# Side-chain substitutions in a minibinder against the penicillinase repressor

The target was the bacterial penicillinase repressor.

Target sequence: MVCGKLEIDILNSFWNLIEENEDRDISIQDIVDDLSANGIDRAYTTIKTVMDRLTVKSILVRYKVGKKFFYKATMNRREMALDAVQSVAEQFFNGSHIEMMKFIEHECQHLLV

Starting minibinder sequence: SEQDRFQRAFQILGILLERAKAAGADKLLIEAIKVALELAIKLAPEPLYYIKDGKRYRLDDNGNFVFVGDAPSQ

Co-folded model of the target and the binder:
């Protein structure tokens, strides 16, 4: 699974906010505020569009508490990393983790000093 | 040998992890490198070790290198 830069920034915001308080409901405004606090300024409507796209991809899930919408990430950082590594194996190594390790060993030997 | 290949791949991935951490790389990238280290461990027939400055480390369950002894002399 491959995500663009802003999608990754939004997901990191989710994971950082959950690390502070695992039980919090996270709104679009919470993500906008957290990204801004980290030097990433984007319009509310831009963030909403990307978060809704992530929801279509099943990377986020949207839910309602009262009249207000909130989002949760469906995967934690480790689960997403596992999925990314598996995707690389599938796309470039015909699903073989062994061939991926052979590639690393063969192409990066110069790092072994 | 197959073990030697995995040992070299593991050593490479350990170097990349340290470089990524030193460069302040994105946390998702750091986690992906840790996953690759774990995959090498699962695939190799025997235990894998990271060698740095004459010391030997194993990867713990949290993806951190833990000192386990001095590396064998060449």
């Amino acid at each position: 699974m491959v995500c663009g830069k802003l999608e990754i920034d939004i997901l990191n915001s989710f994971w950082n906010l959950i690390e502070e308080n695992e039980d919090r409901d996270i709104s679009i405004q919470d993500i906008v505020d957290d990204l801004s606090a980290n030097g990433i300024d984007r319009a509310y409507t831009t963030i909403k569009t990307v978060m809704d796209r992530l929801t279509v991809k099943s990377i986020l899930v949207r839910y309602k508490v009262g009249k207000k919408f909130f989002y949760k990430a469906t995967m934690n950082r480790r689960e997403m990393a596992l999925d990314a590594v598996q995707s690389v194996a599938e796309q470039f190594f015909n699903g073989s983790h062994i061939e991926m390790m052979k590639f690393i060993e063969h192409e990066c030997q110069h790092l072994l000093v | 040998s197959e073990q030697d290949r995995f040992q070299r791949a593991f050593q490479i991935l350990g170097i990349l992890l340290e470089r990524a951490k030193a460069a302040g790389a994105d946390k998702l990238l750091i986690e992906a490198i840790k996953v690759a280290l774990e995959l090498a461990i699962k695939l190799a027939p025997e235990p894998l070790y990271y060698i740095k400055d004459g010391k030997r480390y194993r990867l713990d369950d949290n993806g951190n290198f833990v000192f386990v002894g001095d590396a064998p002399s060449q």

Every structure and binding outcome described here came from computation, not from experimental measurement.

## Round 1: Arg19→Val + Ala32→Gly

Arg19→Val + Ala32→Gly reduced predicted binding relative to the starting design. Binder Arg19 had only grazed target Leu111, and binder Ala32 had made marginal contact with target Ala81 and Val85. The variant could not be placed reliably on the target, and such light contacts did not explain the loss, although glycine may have destabilized the binder's second helix.

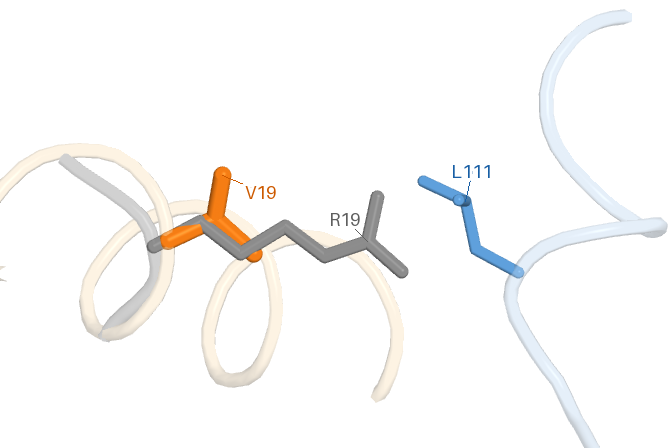
Arg19→Val overlaid on the earlier pose, with the old side chain in gray, the new one in orange and target Leu111 in blue. The close-ups each come from a single predicted structure, whose polar contacts are dashed; the text counts only contacts that most of the models share.

## Round 2: Ala9→Asn + Val35→Met

With Ala9→Asn + Val35→Met, computed binding went down. Binder Val35 had rested against target Ala81, Leu82 and Val85, while Ala9 of the binder's first helix lay at the edge of target Met101, Ile104 and Glu105. No dependable complex emerged. Either the longer methionine or a polar amide beside nonpolar groups could have fitted poorly.

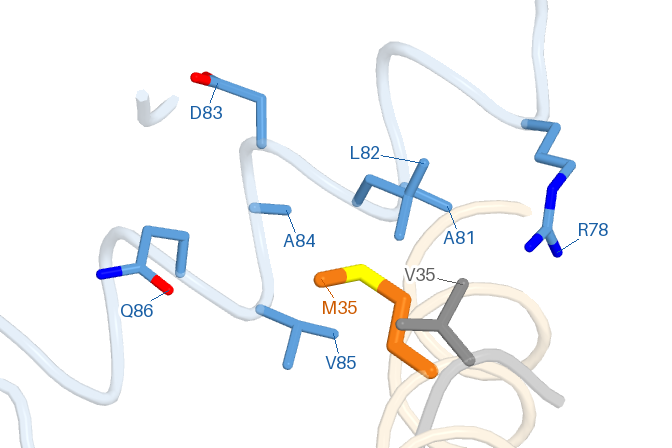
Val35→Met overlaid on the earlier pose, near target Ala81, Leu82 and Val85.

## Round 3: Arg5→His

Arg5→His was predicted to be neutral and was not retained. Binder Arg5 had lain against target Lys102 and Glu105. The shorter histidine gave up Lys102 but hydrogen-bonded to Glu105, and binder Ala9 settled against target Met101, so gains and losses plausibly cancelled.

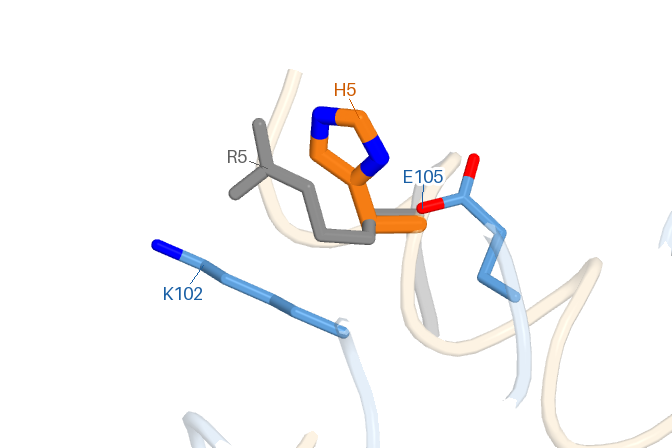
Arg5→His beside target Lys102 and Glu105.

## Round 4: Leu39→Trp + Leu43→Trp

Leu39→Trp + Leu43→Trp weakened predicted binding. Both leucines of the binder's second helix had contacted target His97, with Leu43 also reaching target Ile98. The variant had no trustworthy bound arrangement, suggesting that at least one indole ring was too bulky for this surface.

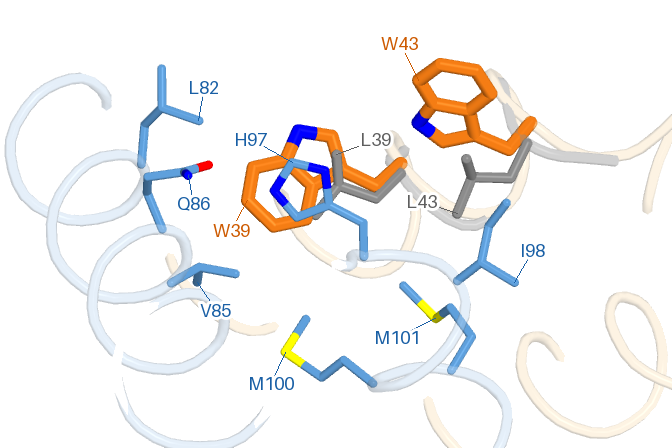
Leu39→Trp + Leu43→Trp near target Val85, His97, Ile98 and Met101.

## Round 5: Arg19→Tyr + Leu28→Glu

The pair Arg19→Tyr + Leu28→Glu was predicted to be deleterious. Binder Leu28 had occupied a hydrophobic patch formed by target Ile8, Trp15, Met80 and Ala81, whereas binder Arg19 was peripheral. Burying a carboxylate in that patch was a likely cost, but the new contacts were uncertain and neither substitution was tested alone.

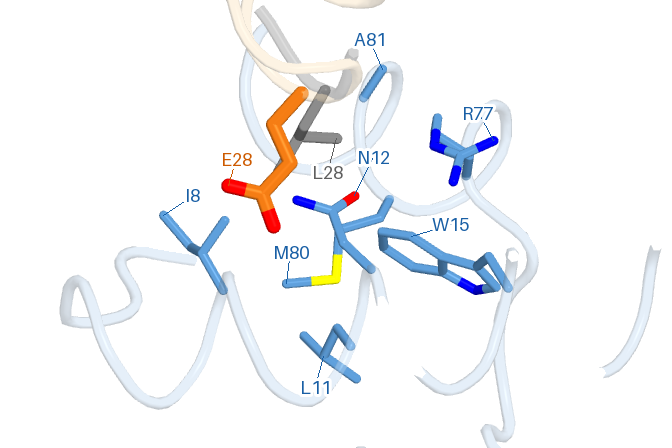
Leu28→Glu overlaid on the earlier pose, among target Ile8, Trp15, Met80 and Ala81.

## Round 6: Ile12→Leu

Ile12→Leu lowered computed binding. Binder Ile12 had nestled among target Ile104, Cys108 and Leu112, and its replacement left the binding mode unresolved. Because the two side chains share size and nonpolar character, the result implied that the position of the branch mattered.

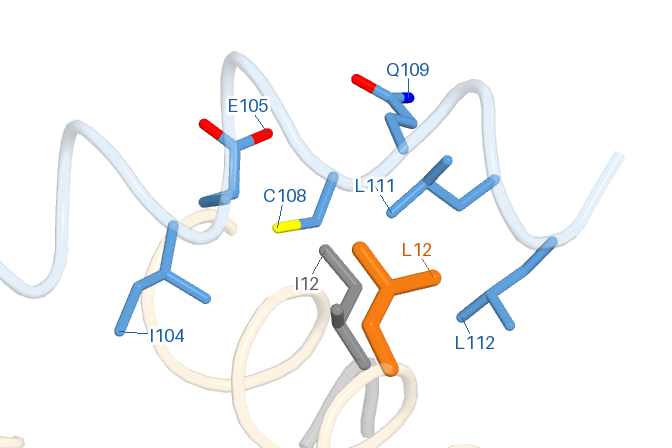
Ile12→Leu facing target Ile104, Cys108 and Leu112.

## Round 7: Arg5→Phe + Leu43→Ala

After Arg5→Phe + Leu43→Ala, predicted binding was essentially unchanged, and the starting design remained the current lead. Binder Phe5 kept contact with target Lys102 and Glu105 and added Met101, while binder Ala43 no longer reached target His97 or Ile98. Binder Arg8, Ile12 and Leu13 also lost packing against target Glu105, Ile104 and Met101, respectively. The aromatic ring may have offset these losses.

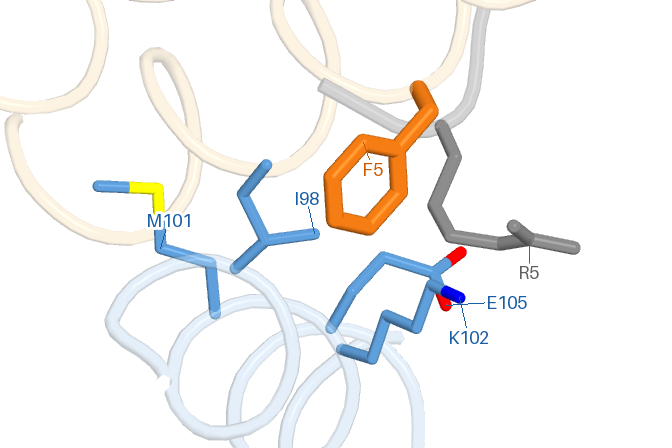
Arg5→Phe beside target Met101, Lys102 and Glu105.

## Round 8: Arg5→His + Leu39→Ile

Arg5→His + Leu39→Ile improved predicted binding, and this variant became the current lead. Binder Ile39 preserved the contact with target His97 and added Met101. As before, binder His5 hydrogen-bonded to target Glu105, and binder Ala9 met target Met101. Since His5 alone had been neutral, the gain probably depended on Ile39, whose branching appeared to direct nonpolar surface toward the methionine.

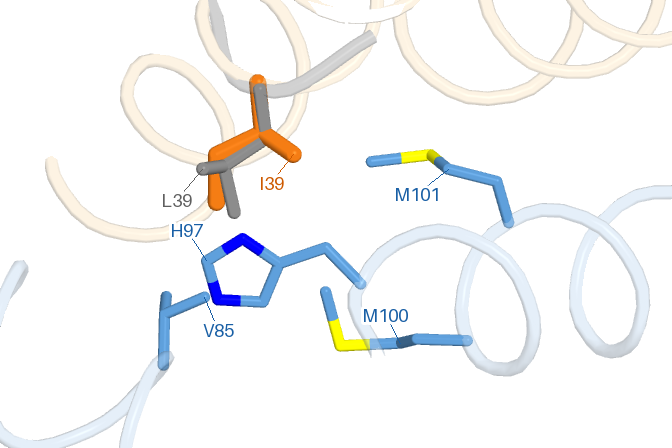
Leu39→Ile near target His97 and Met101.

## Round 9: Ile12→Asn

With Ile12→Asn, computed binding fell steeply. In the current lead, binder Ile12 touched target Ile104, Glu105, Cys108 and Leu112, whereas the variant yielded no credible complex. An amide would presumably shed water here without finding adequate hydrogen-bond partners on the mostly nonpolar surface.

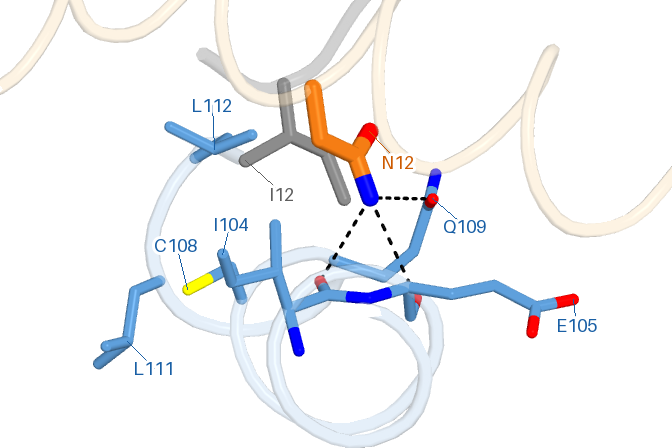
Ile12→Asn facing target Ile104, Glu105, Cys108 and Leu112.

## Round 10: Lys27→Met + Leu28→His

Lys27→Met + Leu28→His made predicted binding far weaker. Binder Lys27 had hydrogen-bonded to target Asn16 while lying against the like-charged target Arg77. Methionine could not donate that bond, and histidine brought a polar ring to the patch around target Trp15. Either might have contributed, but the variant's placement was too uncertain to tell.

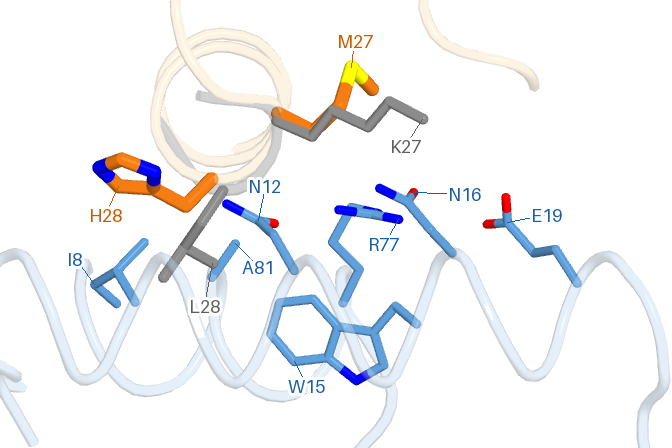
Lys27→Met + Leu28→His near target Trp15, Asn16 and Arg77.

## Round 11: Lys27→Pro + Leu28→Ile

Lys27→Pro + Leu28→Ile reduced predicted binding. Binder Pro27 touched target Asn12 and Arg77 but lacked the hydrogen bond to Asn16. Binder Ile28 retained target Ile8 and Trp15 while losing Met80 and Ala81. Packing was also lost between binder Glu31 and target Arg78 and Ala81, and between binder Val35 and target Ala81, suggesting that the second helix sat less snugly.

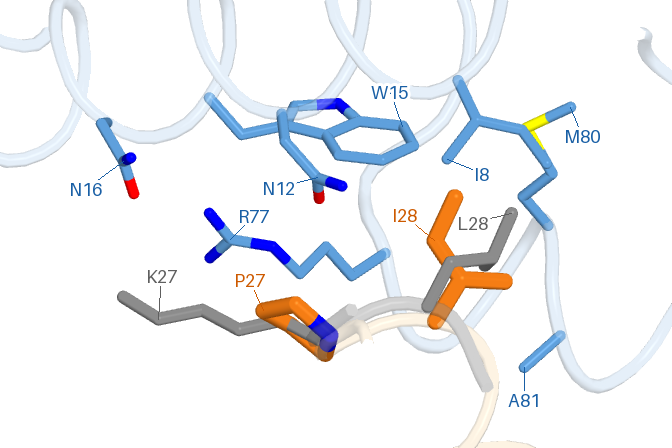
Lys27→Pro + Leu28→Ile among target Ile8, Asn12, Trp15 and Arg77.

## Round 12: Arg8→Asn + Ile12→Val

Together, Arg8→Asn + Ile12→Val were predicted to be deleterious. Binder Asn8 still touched target Glu105 and Leu112, but a hydrogen bond replaced the salt bridge to Glu105. The smaller binder Val12 kept target Ile104, Cys108 and Leu112 and lost Glu105. Weaker charge pairing, looser packing or both could account for the decline.

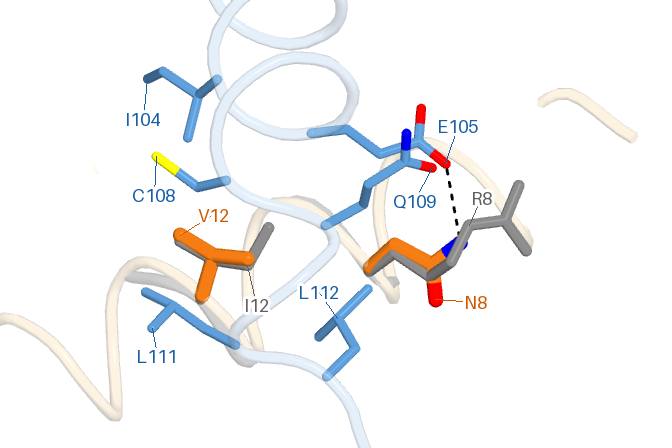
Arg8→Asn + Ile12→Val beside target Glu105, Cys108 and Leu112.

## Round 13: Arg8→Tyr

Arg8→Tyr greatly reduced computed binding. Binder Arg8 had combined a salt bridge to target Glu105 with packing against target Leu112. No reliable geometry was obtained for tyrosine, but its rigid, uncharged ring seemed a poor replacement for a flexible chain with a positive tip.

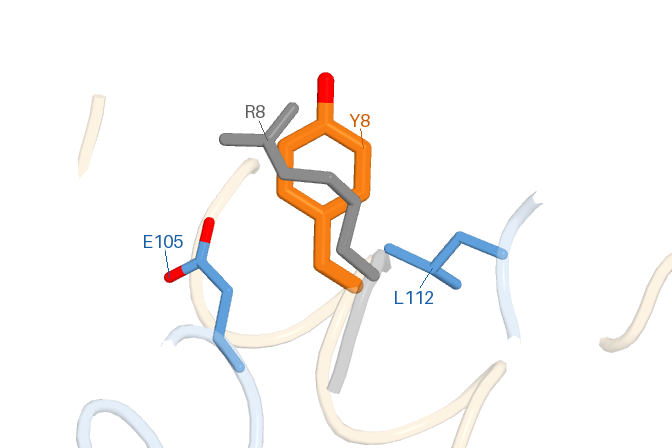
Arg8→Tyr beside target Glu105 and Leu112.

## Round 14: Phe6→Leu

Phe6→Leu was predicted to be beneficial and joined the current lead. Binder Phe6 had contacted target Met101, whereas leucine engaged both Met101 and Ile98. Binder Glu2 also came to rest on target Ile98. The smaller aliphatic side chain may have let the start of the first helix fit more closely.

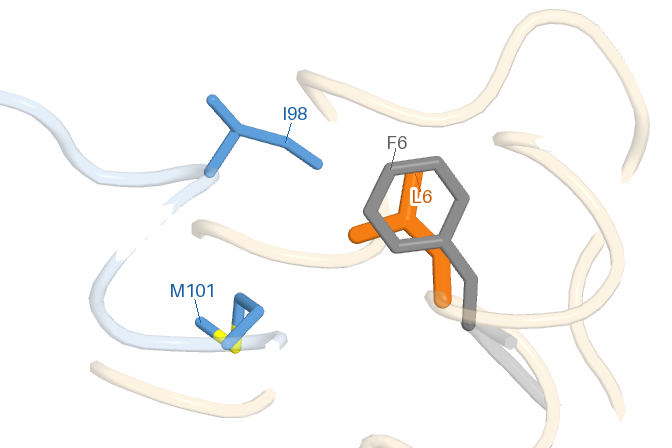
Phe6→Leu against target Ile98 and Met101.

## Round 15: Lys27→Arg + Ala36→Leu

With Lys27→Arg + Ala36→Leu, computed binding went up, and both substitutions were carried forward. Binder Arg27 kept the hydrogen bond to target Asn16 and added a salt bridge to Glu19, despite remaining near Arg77. Binder Ala36 had scarcely reached target Met101, but leucine filled the space against Val85, Met100 and Met101.

These gains apparently outweighed the lost packing of binder Ile12 on target Ile104 and binder Leu28 on target Ile8, as well as the lost salt bridge from binder Glu31 to target Arg78. The contributions of the two substitutions could not be separated.

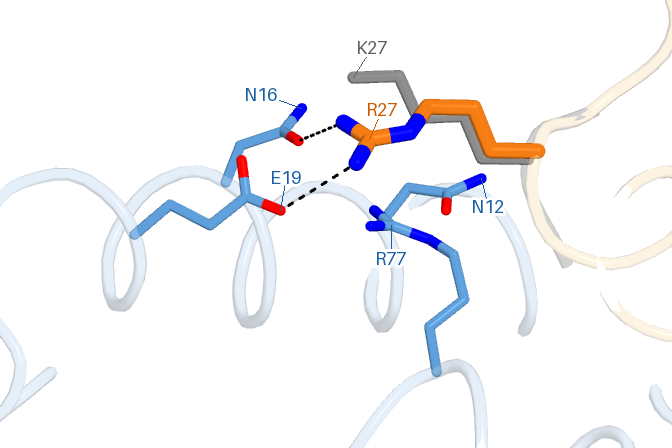
Lys27→Arg among target Asn16, Glu19 and Arg77.

## Round 16: Leu28→Val + Val35→Glu

Leu28→Val + Val35→Glu left predicted binding much weaker. The shorter binder Val28 held target Trp15 and Ala81 but lost Arg77 and Met80. Binder Glu35 kept target Leu82 and formed a salt bridge with Arg78, while giving up Ala81 and Val85. The new ion pair seemingly could not repay the loss of nonpolar packing.

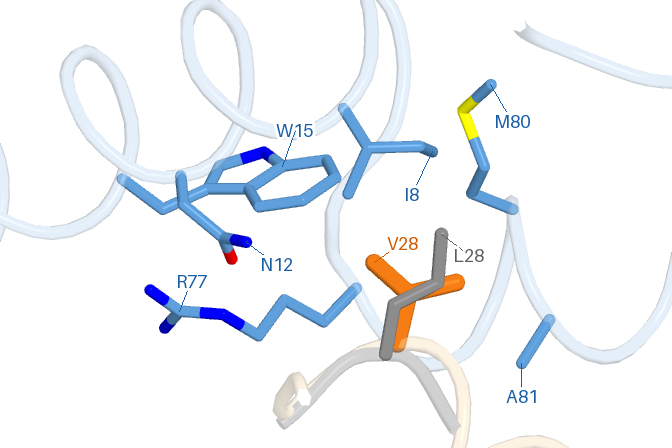
Leu28→Val near target Trp15, Arg77, Met80 and Ala81.

## Round 17: Arg8→Trp + Ile12→Phe

Arg8→Trp + Ile12→Phe was predicted to be strongly deleterious. Binder Trp8 spread across target Ile104, Glu105, Cys108, Gln109 and Leu112 but could not form the salt bridge. Binder Phe12 gained target Ile104 and Leu111 and lost Glu105. Meanwhile, binder Leu13 parted from target Met101 and Ile104, and binder Ile15 from target Leu111, as though the large rings had propped the helix away.

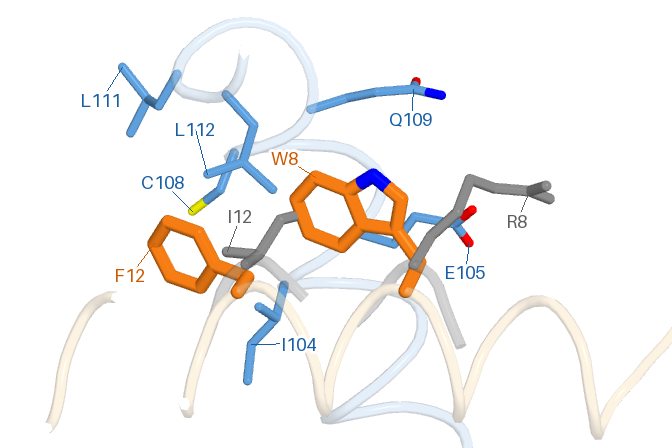
Arg8→Trp + Ile12→Phe along target Ile104, Glu105, Cys108 and Leu112.

## Round 18: Arg27→Pro + Glu38→Met

Arg27→Pro + Glu38→Met lowered computed binding. Binder Pro27 stayed against target Arg77 but lost the polar links to Asn16 and Glu19, and binder Met38 exchanged a salt bridge with target Arg78 for simple packing. Binder Leu28 also lost target Arg77. Binder Glu31 regained its salt bridge to target Arg78 and its contact with Ala81, which apparently did not compensate.

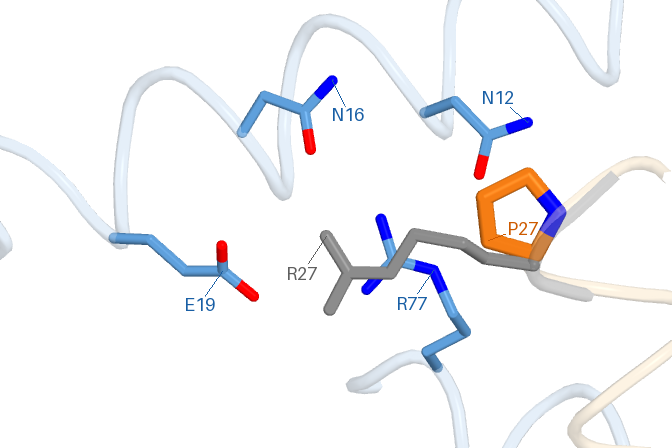
Arg27→Pro near target Asn16, Glu19 and Arg77.

## The final design

The best design was that of round 15, carrying Arg5→His + Phe6→Leu + Lys27→Arg + Ala36→Leu + Leu39→Ile. Its predicted binding was far stronger than that of the starting design, and its interface was modelled with confidence.

Final sequence: SEQDHLQRAFQILGILLERAKAAGADRLLIEAIKVLLEIAIKLAPEPLYYIKDGKRYRLDDNGNFVFVGDAPSQ

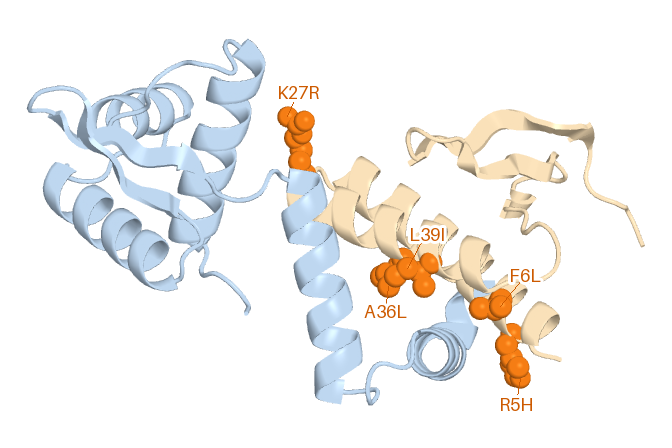
The final complex, with the target in pale blue, the binder in pale orange and side chains that differ from the start as orange spheres.

## What the predictions favored

The predictions favored medium-sized aliphatic side chains across the hydrophobic interface. Binder Leu6, Leu13, Leu36 and Ile39 gathered around target Met101, binder Ile12 faced target Cys108 and Leu112, and binder Val35 covered target Ala81, Leu82 and Val85. Binder Leu28 spanned target Trp15 and Met80. Every variant replacing Ile12 or Leu28 had weaker predicted binding, although Leu28 was never changed alone.

Around this core, the preferred design placed complementary charges: binder Arg8 against target Glu105, binder Arg27 against target Glu19, and binder Glu38 against target Arg78. Binder position 5 appeared more tolerant, accepting arginine or histidine. The predictions argued against polar residues at binder positions 12, 28 and 35, aromatic rings at 8 and 12, tryptophans at 39 and 43 together, and proline at 27, with the clearest evidence coming from the single substitutions at positions 8 and 12.